The target is segregation and condensation protein B, a bacterial protein that helps organize chromosomes. The binding site is a largely hydrophobic surface of helices and loops, met here by a 66-residue, two-helix minibinder.

Target sequence: MTMNSDELAGIIEGILFGAGEVVSITELCKCLEKSRSEVQFALEILKQDYQSSARGIRLVQVKDAYQLSTKPDYYGYIKEITKHQEKTGLSRAALETLAIIAYRQPVTRLSVDELRGVSSSSAIQRLLDRGLICDGGRLEAPGRPILYKTTNVFLKTMGFTSLKEIPEFEVFSQGKQESFDLQKLDGEQVKDMSSSELLSTMLENTIGDAKILEVTS

Starting binder: MDFNEILSEDEREVVRLMLELMHVLGEYKRKVNAGDISEEEEEELMDEAIKLALKIARIQIKMRNQ

Modelled complex:
């Protein structure tokens, strides 16, 4: 009949654990026959409970969907136990995404996707799992999308003492730089592109060039 | 904590080079938009960008073959 919010939170936790993948808030509402606000309140209970250091898991949100994940600080321990399953490094897409976030932070996934020309959802999840990036707040725009930023784990891993050691050009202003260009230079895409767009284009072209050089040498 | 477990030495170098490349490309774009770039400066910046991109590509190809 009437389910208190703690009981609802426990049921949602069980659903997310059993699903093993993201579950939309719409699907949760439908499955549980609860309003969006009731489900959101229960999700907030879970999120707060997971703040405790006695809990090894956290709630991750991707768009309008949620899943359980391990805490980023615990990645090293978990990797050691699951070594044979996680021997592969980060893909080019994940490393590219990491560099874009580090350079343009705070940044939404949509902005990263636009710069890369392809979806970064998988790459972002990999980076979140490794604790290299985190939720850095919400953009004041429709949908209030998550803004991503790098973590202290990223800084330590890279050997940076602060974000100022990342090349400073465009670090703070990049969320608004898309409107910078009033007149387009003609078909010269290099001159109209942001630094991140140039990076992606240069990398695509350069991989081809490097392969040619290796073949001919 | 062993930071090589989070990012390998090659992965860290790729990220470092990508950040450097973004900086070079950012400088290039800024100077072009301001109309404040000579042919010599443009060539120098693009040469540096290409060298960085080639370094990245070689490391990434190496990483793919493993």
């Amino acid at each position: 009949m009437t389910m208190n919010s703690d009981e609802l939170a426990g049921i949602i936790e069980g659903i997310l654990f059993g699903a093993g993948e993201v579950v939309s808030i719409t699907e949760l509402c439908k499955c549980l026959e609860k309003s969006r606000s009731e489900v959101q309140f229960a999700l907030e209970i879970l999120k707060q409970d997971y703040q405790s250091s006695a809990r090894g898991i956290r709630l991750v949100q991707v768009k309008d969907a949620y899943q359980l994940s391990t805490k980023p600080d615990y990645y090293g321990y978990i990797k050691e136990i699951t070594k044979h399953q996680e021997k592969t490094g980060l893909s080019r897409a994940a490393l590219e995404t990491l560099a874009i976030i580090a350079y343009r932070q705070p940044v939404t996934r949509l902005s990263v996707d636009e710069l890369r020309g392809v979806s970064s959802s998988s790459a972002i999840q990999r980076l979140l799992d490794r604790g290299l990036i985190c939720d850095g707040g919400r953009l004041e725009a429709p949908g209030r999308p998550i803004l991503y930023k790098t973590t202290n784990v990223f800084l330590k891993t890279m050997g940076f003492t602060s974000l100022k050691e990342i090349p400073e050009f465009e670090v703070f202003s990049q969320g608004k730089q898309e409107s910078f260009d009033l007149q387009k230079l003609d078909g010269e895409q290099v001159k109209d592109m942001s630094s991140s767009e140039l990076l992606s284009t240069m990398l695509e072209n350069t991989i081809g060039d490097a392969k040619i050089l290796e073949v001919t040498s | 904590m062993d930071f090589n477990e989070i990012l390998s030495e090659d992965e860290r170098e790729v990220v470092r080079l990508m950040l450097e490349l973004m900086h070079v490309l950012g400088e290039y774009k800024r100077k072009v938009n301001a109309g404040d770039i000579s042919e010599e400066e443009e060539e120098e910046l693009m040469d540096e960008a290409i060298k960085l991109a080639l370094k990245i590509a070689r490391i990434q190809i190496k990483m793919r073959n493993q």

Nothing here is measured: every structure and outcome is a computed prediction. Each candidate is made from the incumbent, the best design so far, and compared with it. Mutations are always in the binder, and residues numbered above 66 always belong to the target.

## Candidate 1

In helix 2, Ala53 touches target Met202 and Thr206, and Leu54 touches Thr206 and Ala210. Are Ala53Asn and Leu54Phe likely to harm binding?

Prediction: No, they are likely beneficial, and both are kept. The binder shifts, Asn53 meets Leu203, and Phe54 finds no lasting partner. These contacts do not explain the gain.

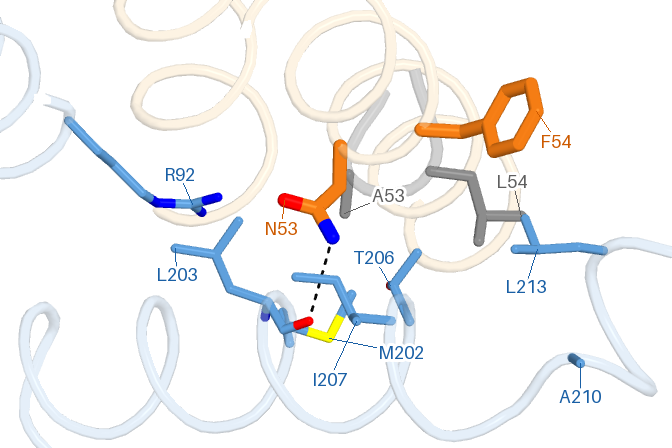
Ala53Asn and Leu54Phe near Met202, Leu203 and Thr206, with old side chains gray, new ones orange and target residues blue. Throughout, dashed lines are the polar contacts of just the one model drawn; some don't hold up in repeat predictions, and the text doesn't count them.

## Candidate 2

Val14 in helix 1 rests on target Leu95, while Ile50 in helix 2 has no regular contact. Would Val14Phe with Ile50Asn tighten or loosen the grip?

Prediction: Tighten it, so both carry forward. Phe14 spans Arg92, Leu95 and Glu96, while Asn50 only grazes the target. The ring plausibly covers more surface, though neither mutation is tested alone.

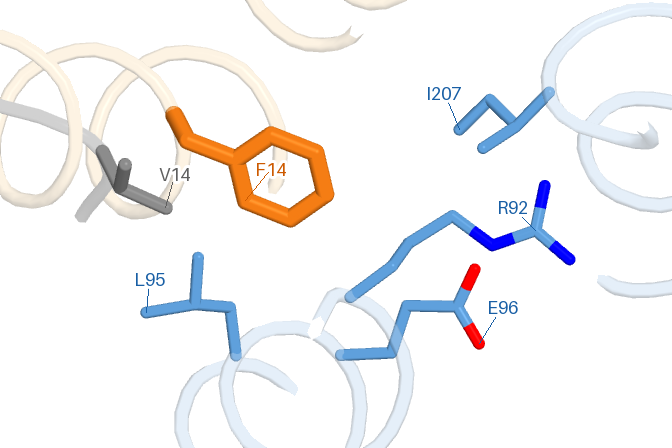
Val14Phe with Arg92, Leu95 and Glu96.

## Candidate 3

Val15 in helix 1 sits against target Ala99, Phe154 and Met158, and Ala49 in helix 2 against Met202. What would you expect from Val15Glu with Ala49Val?

Prediction: Probably much weaker binding, so the incumbent stays. No reliable binding arrangement emerges. Burying a charge among hydrophobic side chains is a likely cost, although Val49 may contribute.

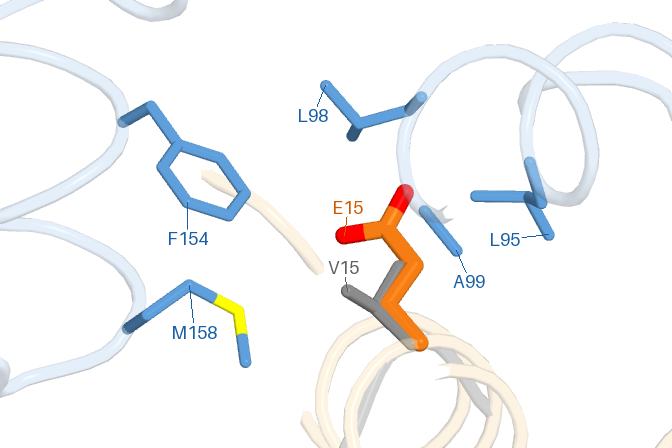
Val15Glu laid onto the earlier design's pose, near Ala99, Phe154 and Met158.

## Candidate 4

In helix 2, Asn53 now hydrogen-bonds to target Thr206 and the Met202 backbone, and Gln60 lies against Arg92. Is the Asn53Ala, Gln60Tyr version a better binder?

Prediction: No, it is poorer and is dropped. Tyr60 touches Arg92 and Ile207. Ala53 keeps its neighbors but loses both hydrogen bonds, which may account for part of the decline.

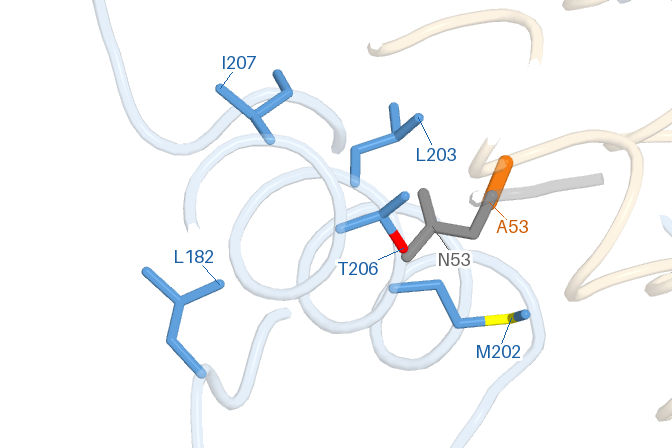
Asn53Ala with Met202, Leu203 and Thr206.

## Candidate 5

In helix 1, Glu11 hydrogen-bonds to the backbone of target Leu90 and touches Leu95, while Glu13 has no stable partner. Are Glu11Met and Glu13Gln likely to be harmful?

Prediction: Yes, likely harmful, and neither is kept. Met11 retains Leu95, and Gln13 stays unengaged. Methionine cannot replace the carboxylate's hydrogen bond, the most evident loss.

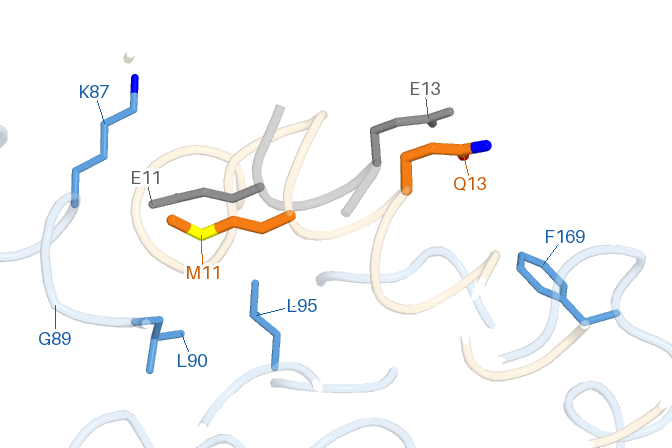
Glu11Met and Glu13Gln with Gly89, Leu90 and Leu95.

## Candidate 6

Neither Phe3 in the opening loop nor Phe54 in helix 2 contacts the target consistently. Would Phe3Tyr with Phe54Asn tighten or loosen the grip?

Prediction: Tighten it, giving a new incumbent. Tyr3 settles against Val153, Lys156 and Thr157, while Asn54 stays free. A ring with a polar tip may suit this partly polar patch, but the credit cannot be divided.

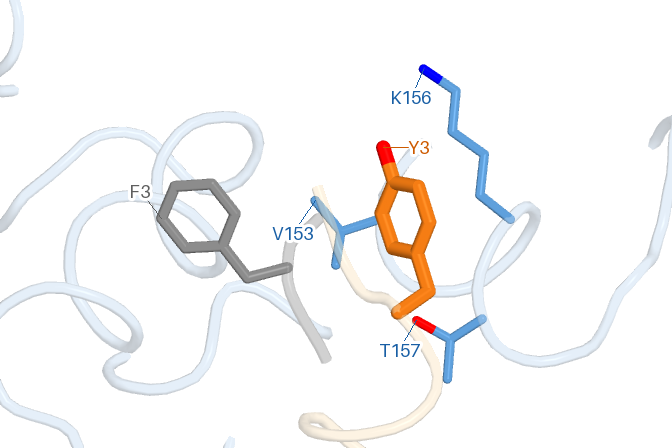
Phe3Tyr by Val153, Lys156 and Thr157, with the old binder laid onto the new pose.

## Candidate 7

Met22 in helix 1 nestles against target Ala99, Ile100 and Tyr103. What, if anything, should Met22Trp do to binding?

Prediction: Probably weaken it greatly, so methionine stays. Trp22 keeps Tyr103 but trades Ala99 and Ile100 for Arg104 and Leu115. The binder shifts, pulling Val15 off Ala99 and Phe154. The rigid ring seems too bulky for a space that flexible methionine fits.

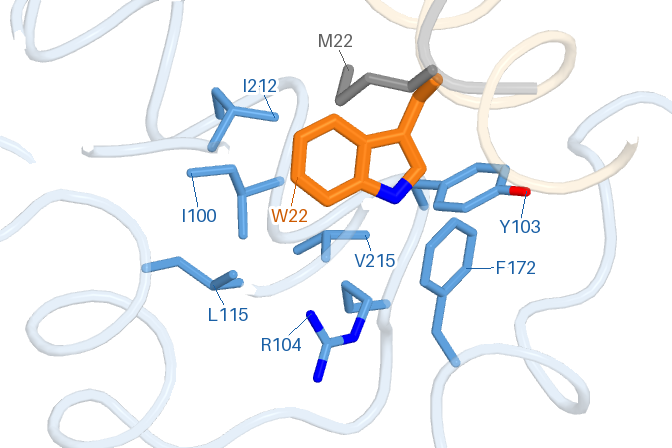
Met22Trp with Ile100, Tyr103, Arg104 and Leu115.

## Candidate 8

Glu5 in the opening loop touches target Lys79, and Val15 meets Ala99, Phe154 and Met158. Does Glu5Arg with Val15Ala make a better binder?

Prediction: No, a far poorer one, which is discarded. The model finds no dependable placement. Alanine probably underfills the hydrophobic pocket, and Arg5 may also repel Lys79.

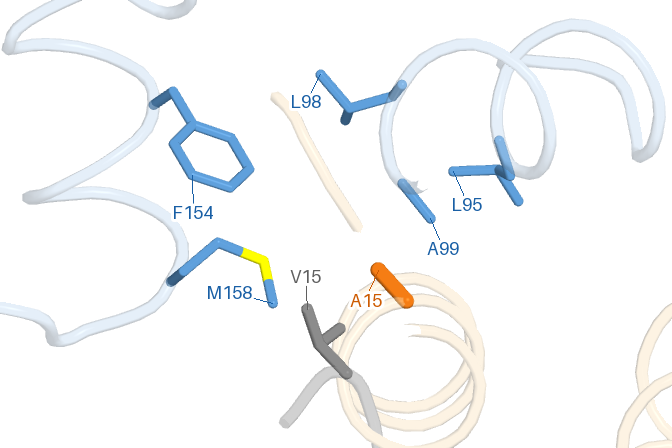
Val15Ala with Ala99, Phe154 and Met158.

## Candidate 9

Leu19 in helix 1 contacts target Ala102, Tyr103 and Phe160, while Glu5 lies by Lys79. Are Glu5Ile and Leu19Phe likely to hurt binding?

Prediction: No, they are likely neutral, and the incumbent stands. Ile5 lets go of Lys79. Phe19 adds Ala99, Ile166 and Pro167, but Val15 loses Phe154, so gains and losses may cancel.

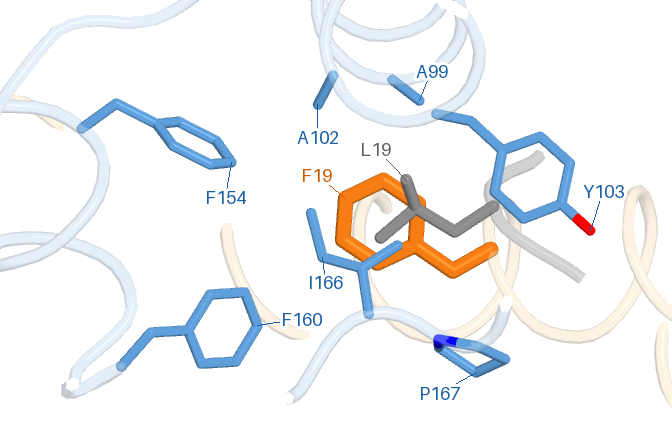
Leu19Phe with Ala102, Tyr103, Phe160 and Ile166.

## Candidate 10

In helix 1, Val15 occupies the target's Ala99, Phe154 and Met158 pocket, and Leu25 leans on Leu199 and Met202. Would Val15Leu with Leu25Glu tighten or loosen the grip?

Prediction: Loosen it, so both are dropped. Leu15 gains Leu95 and Leu98 but loses Phe154, and Glu25 disengages. Either an altered fit at 15 or the loss of hydrophobic packing at 25 could be responsible.

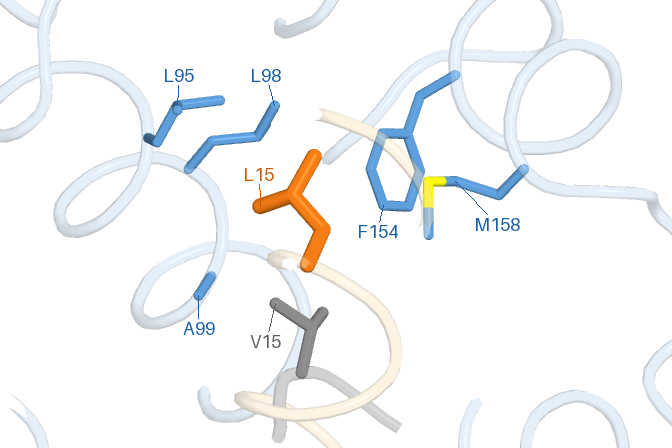
Val15Leu with Leu95, Leu98, Phe154 and Met158.

## Candidate 11

Leu19 rests on target Ala102, Tyr103 and Phe160, while Asn53 currently lacks a lasting contact. What would you expect of Leu19His with Asn53Ser?

Prediction: Probably far weaker binding, and neither is adopted. Ser53 hydrogen-bonds to Thr206. His19 touches Tyr103, Ile166 and Pro167 but leaves Ala102 and Phe160, suggesting that a polar ring suits this hydrophobic recess poorly.

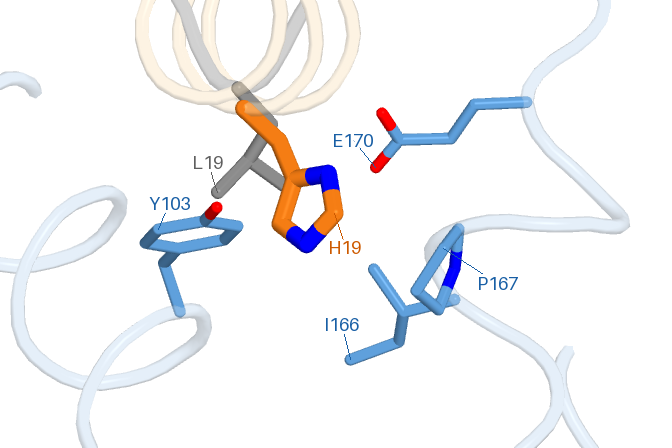
Leu19His by Tyr103, Ile166 and Pro167, with the old binder laid onto the new pose.

## Candidate 12

Gln60 in helix 2 lies against target Arg92 and hydrogen-bonds to it. Is the Gln60Trp version a better binder than the incumbent?

Prediction: Yes, it is better and takes over. Trp60 gives up the hydrogen bond but covers both Ser91 and Arg92. A broad aromatic face can pack well against arginine, which may explain the gain from this lone mutation.

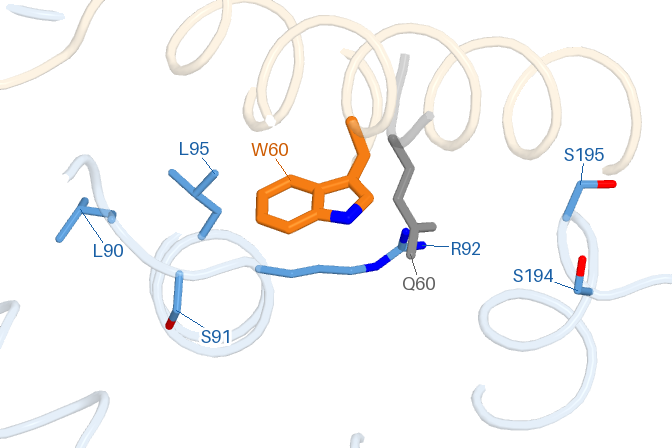
Gln60Trp with Ser91, Arg92 and Leu95.

## Candidate 13

Leu19 touches target Ala102, Tyr103, Phe160 and Ile166, and Trp60 covers Ser91 and Arg92. Are Leu19Ile and Trp60Asp likely to be harmful?

Prediction: No, likely neutral, leaving the incumbent in place. Ile19 meets Ala99, Tyr103 and Pro167, and Asp60 forms a salt bridge with Arg92. Charge pairing may substitute for the ring's packing, while position 19 remains hydrophobic.

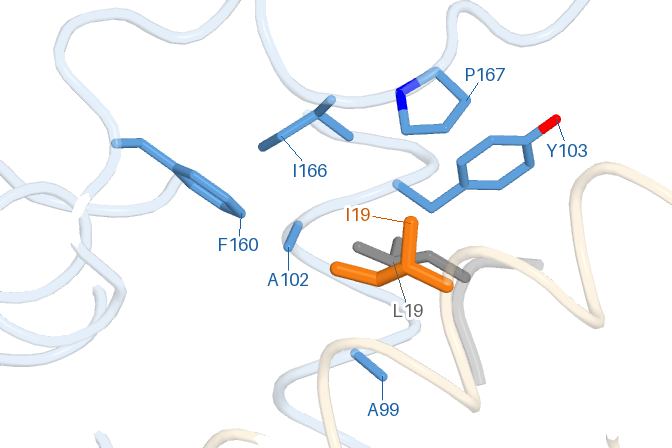
Leu19Ile with Ala99, Tyr103 and Pro167.

## Candidate 14

In helix 1, Glu11 bonds to the backbone of target Leu90 and touches Leu95, while Tyr28 rests on Ile207. Would Glu11Lys with Tyr28Leu tighten or loosen the grip?

Prediction: Loosen it sharply, so both are rejected. Lys11 keeps only Leu95, and Leu28 loses touch with the target. Like methionine, lysine forfeits the backbone hydrogen bond, and the missing Tyr28 contact may add to the cost.

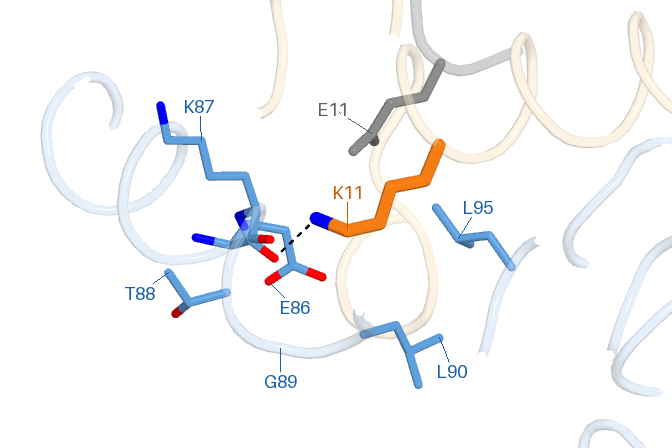
Glu11Lys with Gly89, Leu90 and Leu95.

## Candidate 15

Val15 contacts target Ala99, Phe154 and Met158, whereas Met46 in helix 2 has no regular partner. What should Val15Ser with Met46Leu do to binding?

Prediction: Probably weaken it severely, and the incumbent remains. Leu46 reaches Val190, but Ser15 holds only Met158. Serine is probably too small and polar for this pocket.

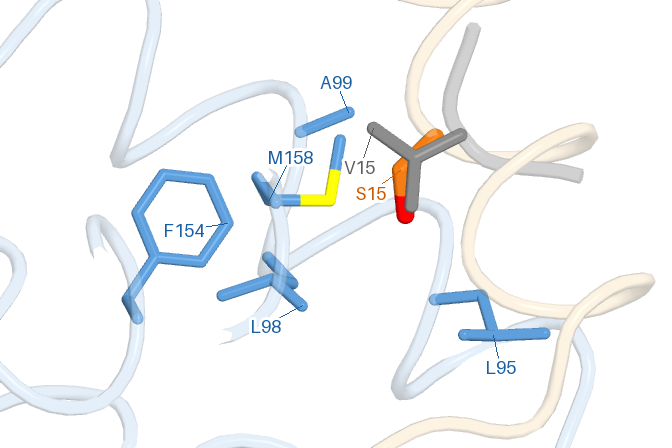
Val15Ser with Ala99, Phe154 and Met158.

## Candidate 16

Glu43 in helix 2 makes no sustained target contact. Does Glu43Lys yield a better binder?

Prediction: No, the two are on par, so glutamate stays. Lys43 is equally unengaged, and reversing a charge away from the interface appears to matter little.

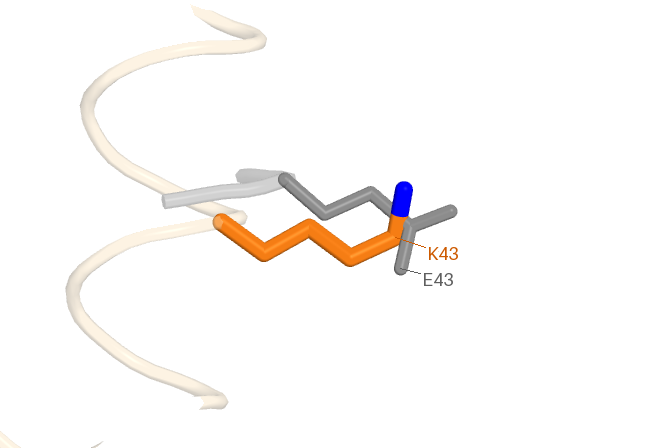
Glu43Lys, with no target residue close enough to draw.

## Candidate 17

Asn53 now touches target Leu199, and Trp60 lies over Ser91 and Arg92. Are Asn53Ala and Trp60Tyr likely to harm binding?

Prediction: Yes, likely harmful, and both are dropped. Ala53 moves to Thr206, while Tyr60 keeps Arg92 but swaps Ser91 for Ile207. Candidate 4 pairs the same two residues and also falls short, so their effects cannot be separated.

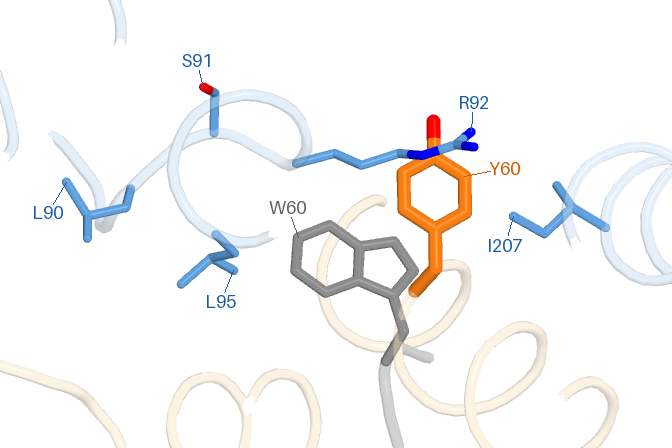
Trp60Tyr with Ser91, Arg92 and Ile207.

## Candidate 18

Val32 in helix 1 has no persistent target contact in the incumbent. Would Val32Arg tighten or loosen the grip?

Prediction: Neither, likely, so valine stays. The binder shifts, but Arg32 finds no lasting partner, probably leaving its charge to the solvent.

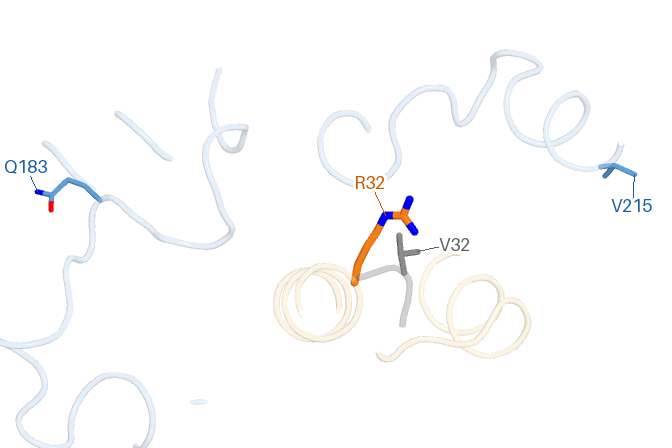
Val32Arg with Gln183 and Val215.

## What the target wants

The best design is candidate 12, which carries Phe3Tyr, Val14Phe, Ile50Asn, Ala53Asn, Leu54Asn and Gln60Trp. It is predicted to bind far better than the start, with a confidently modelled interface.

Final binder: MDYNEILSEDEREFVRLMLELMHVLGEYKRKVNAGDISEEEEEELMDEANKLNNKIARIWIKMRNQ

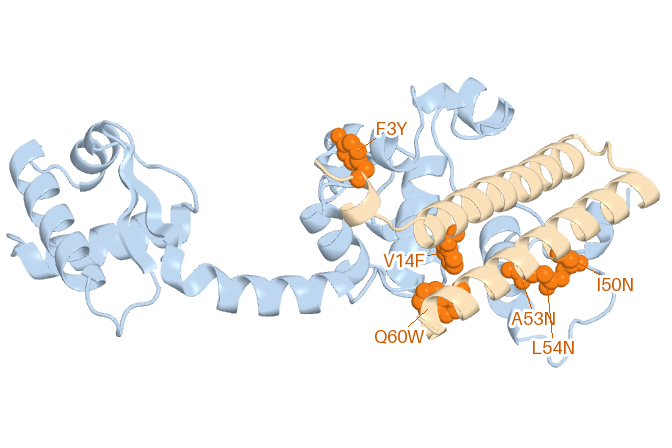
The final complex, with the target pale blue, the binder pale orange and side chains that differ from the start as orange spheres.

The predictions favor a closely fitted hydrophobic face on binder helix 1. Position 15 does best with valine against target Ala99, Phe154 and Met158, since every replacement fares worse, though always alongside another mutation. Position 22 favors flexible methionine over tryptophan. Position 19, beside target Tyr103, appears to accept leucine, isoleucine or phenylalanine.

Around this core, the predictions favor Glu11 for its bond to the target's Leu90 backbone, and tryptophan at 60 against Arg92, with aspartate a possible alternative. Phe14 over target Leu95, Tyr3 by Lys156 and Thr157, and Asn53 are also favored, on evidence from paired mutations only.

The changes to avoid, by these predictions, are small or charged residues at 15, polar ones at 19 or 25, excess bulk at 22 and loss of the carboxylate at 11. Altering charge at positions 32 and 43, which make no steady contact, brings no expected gain.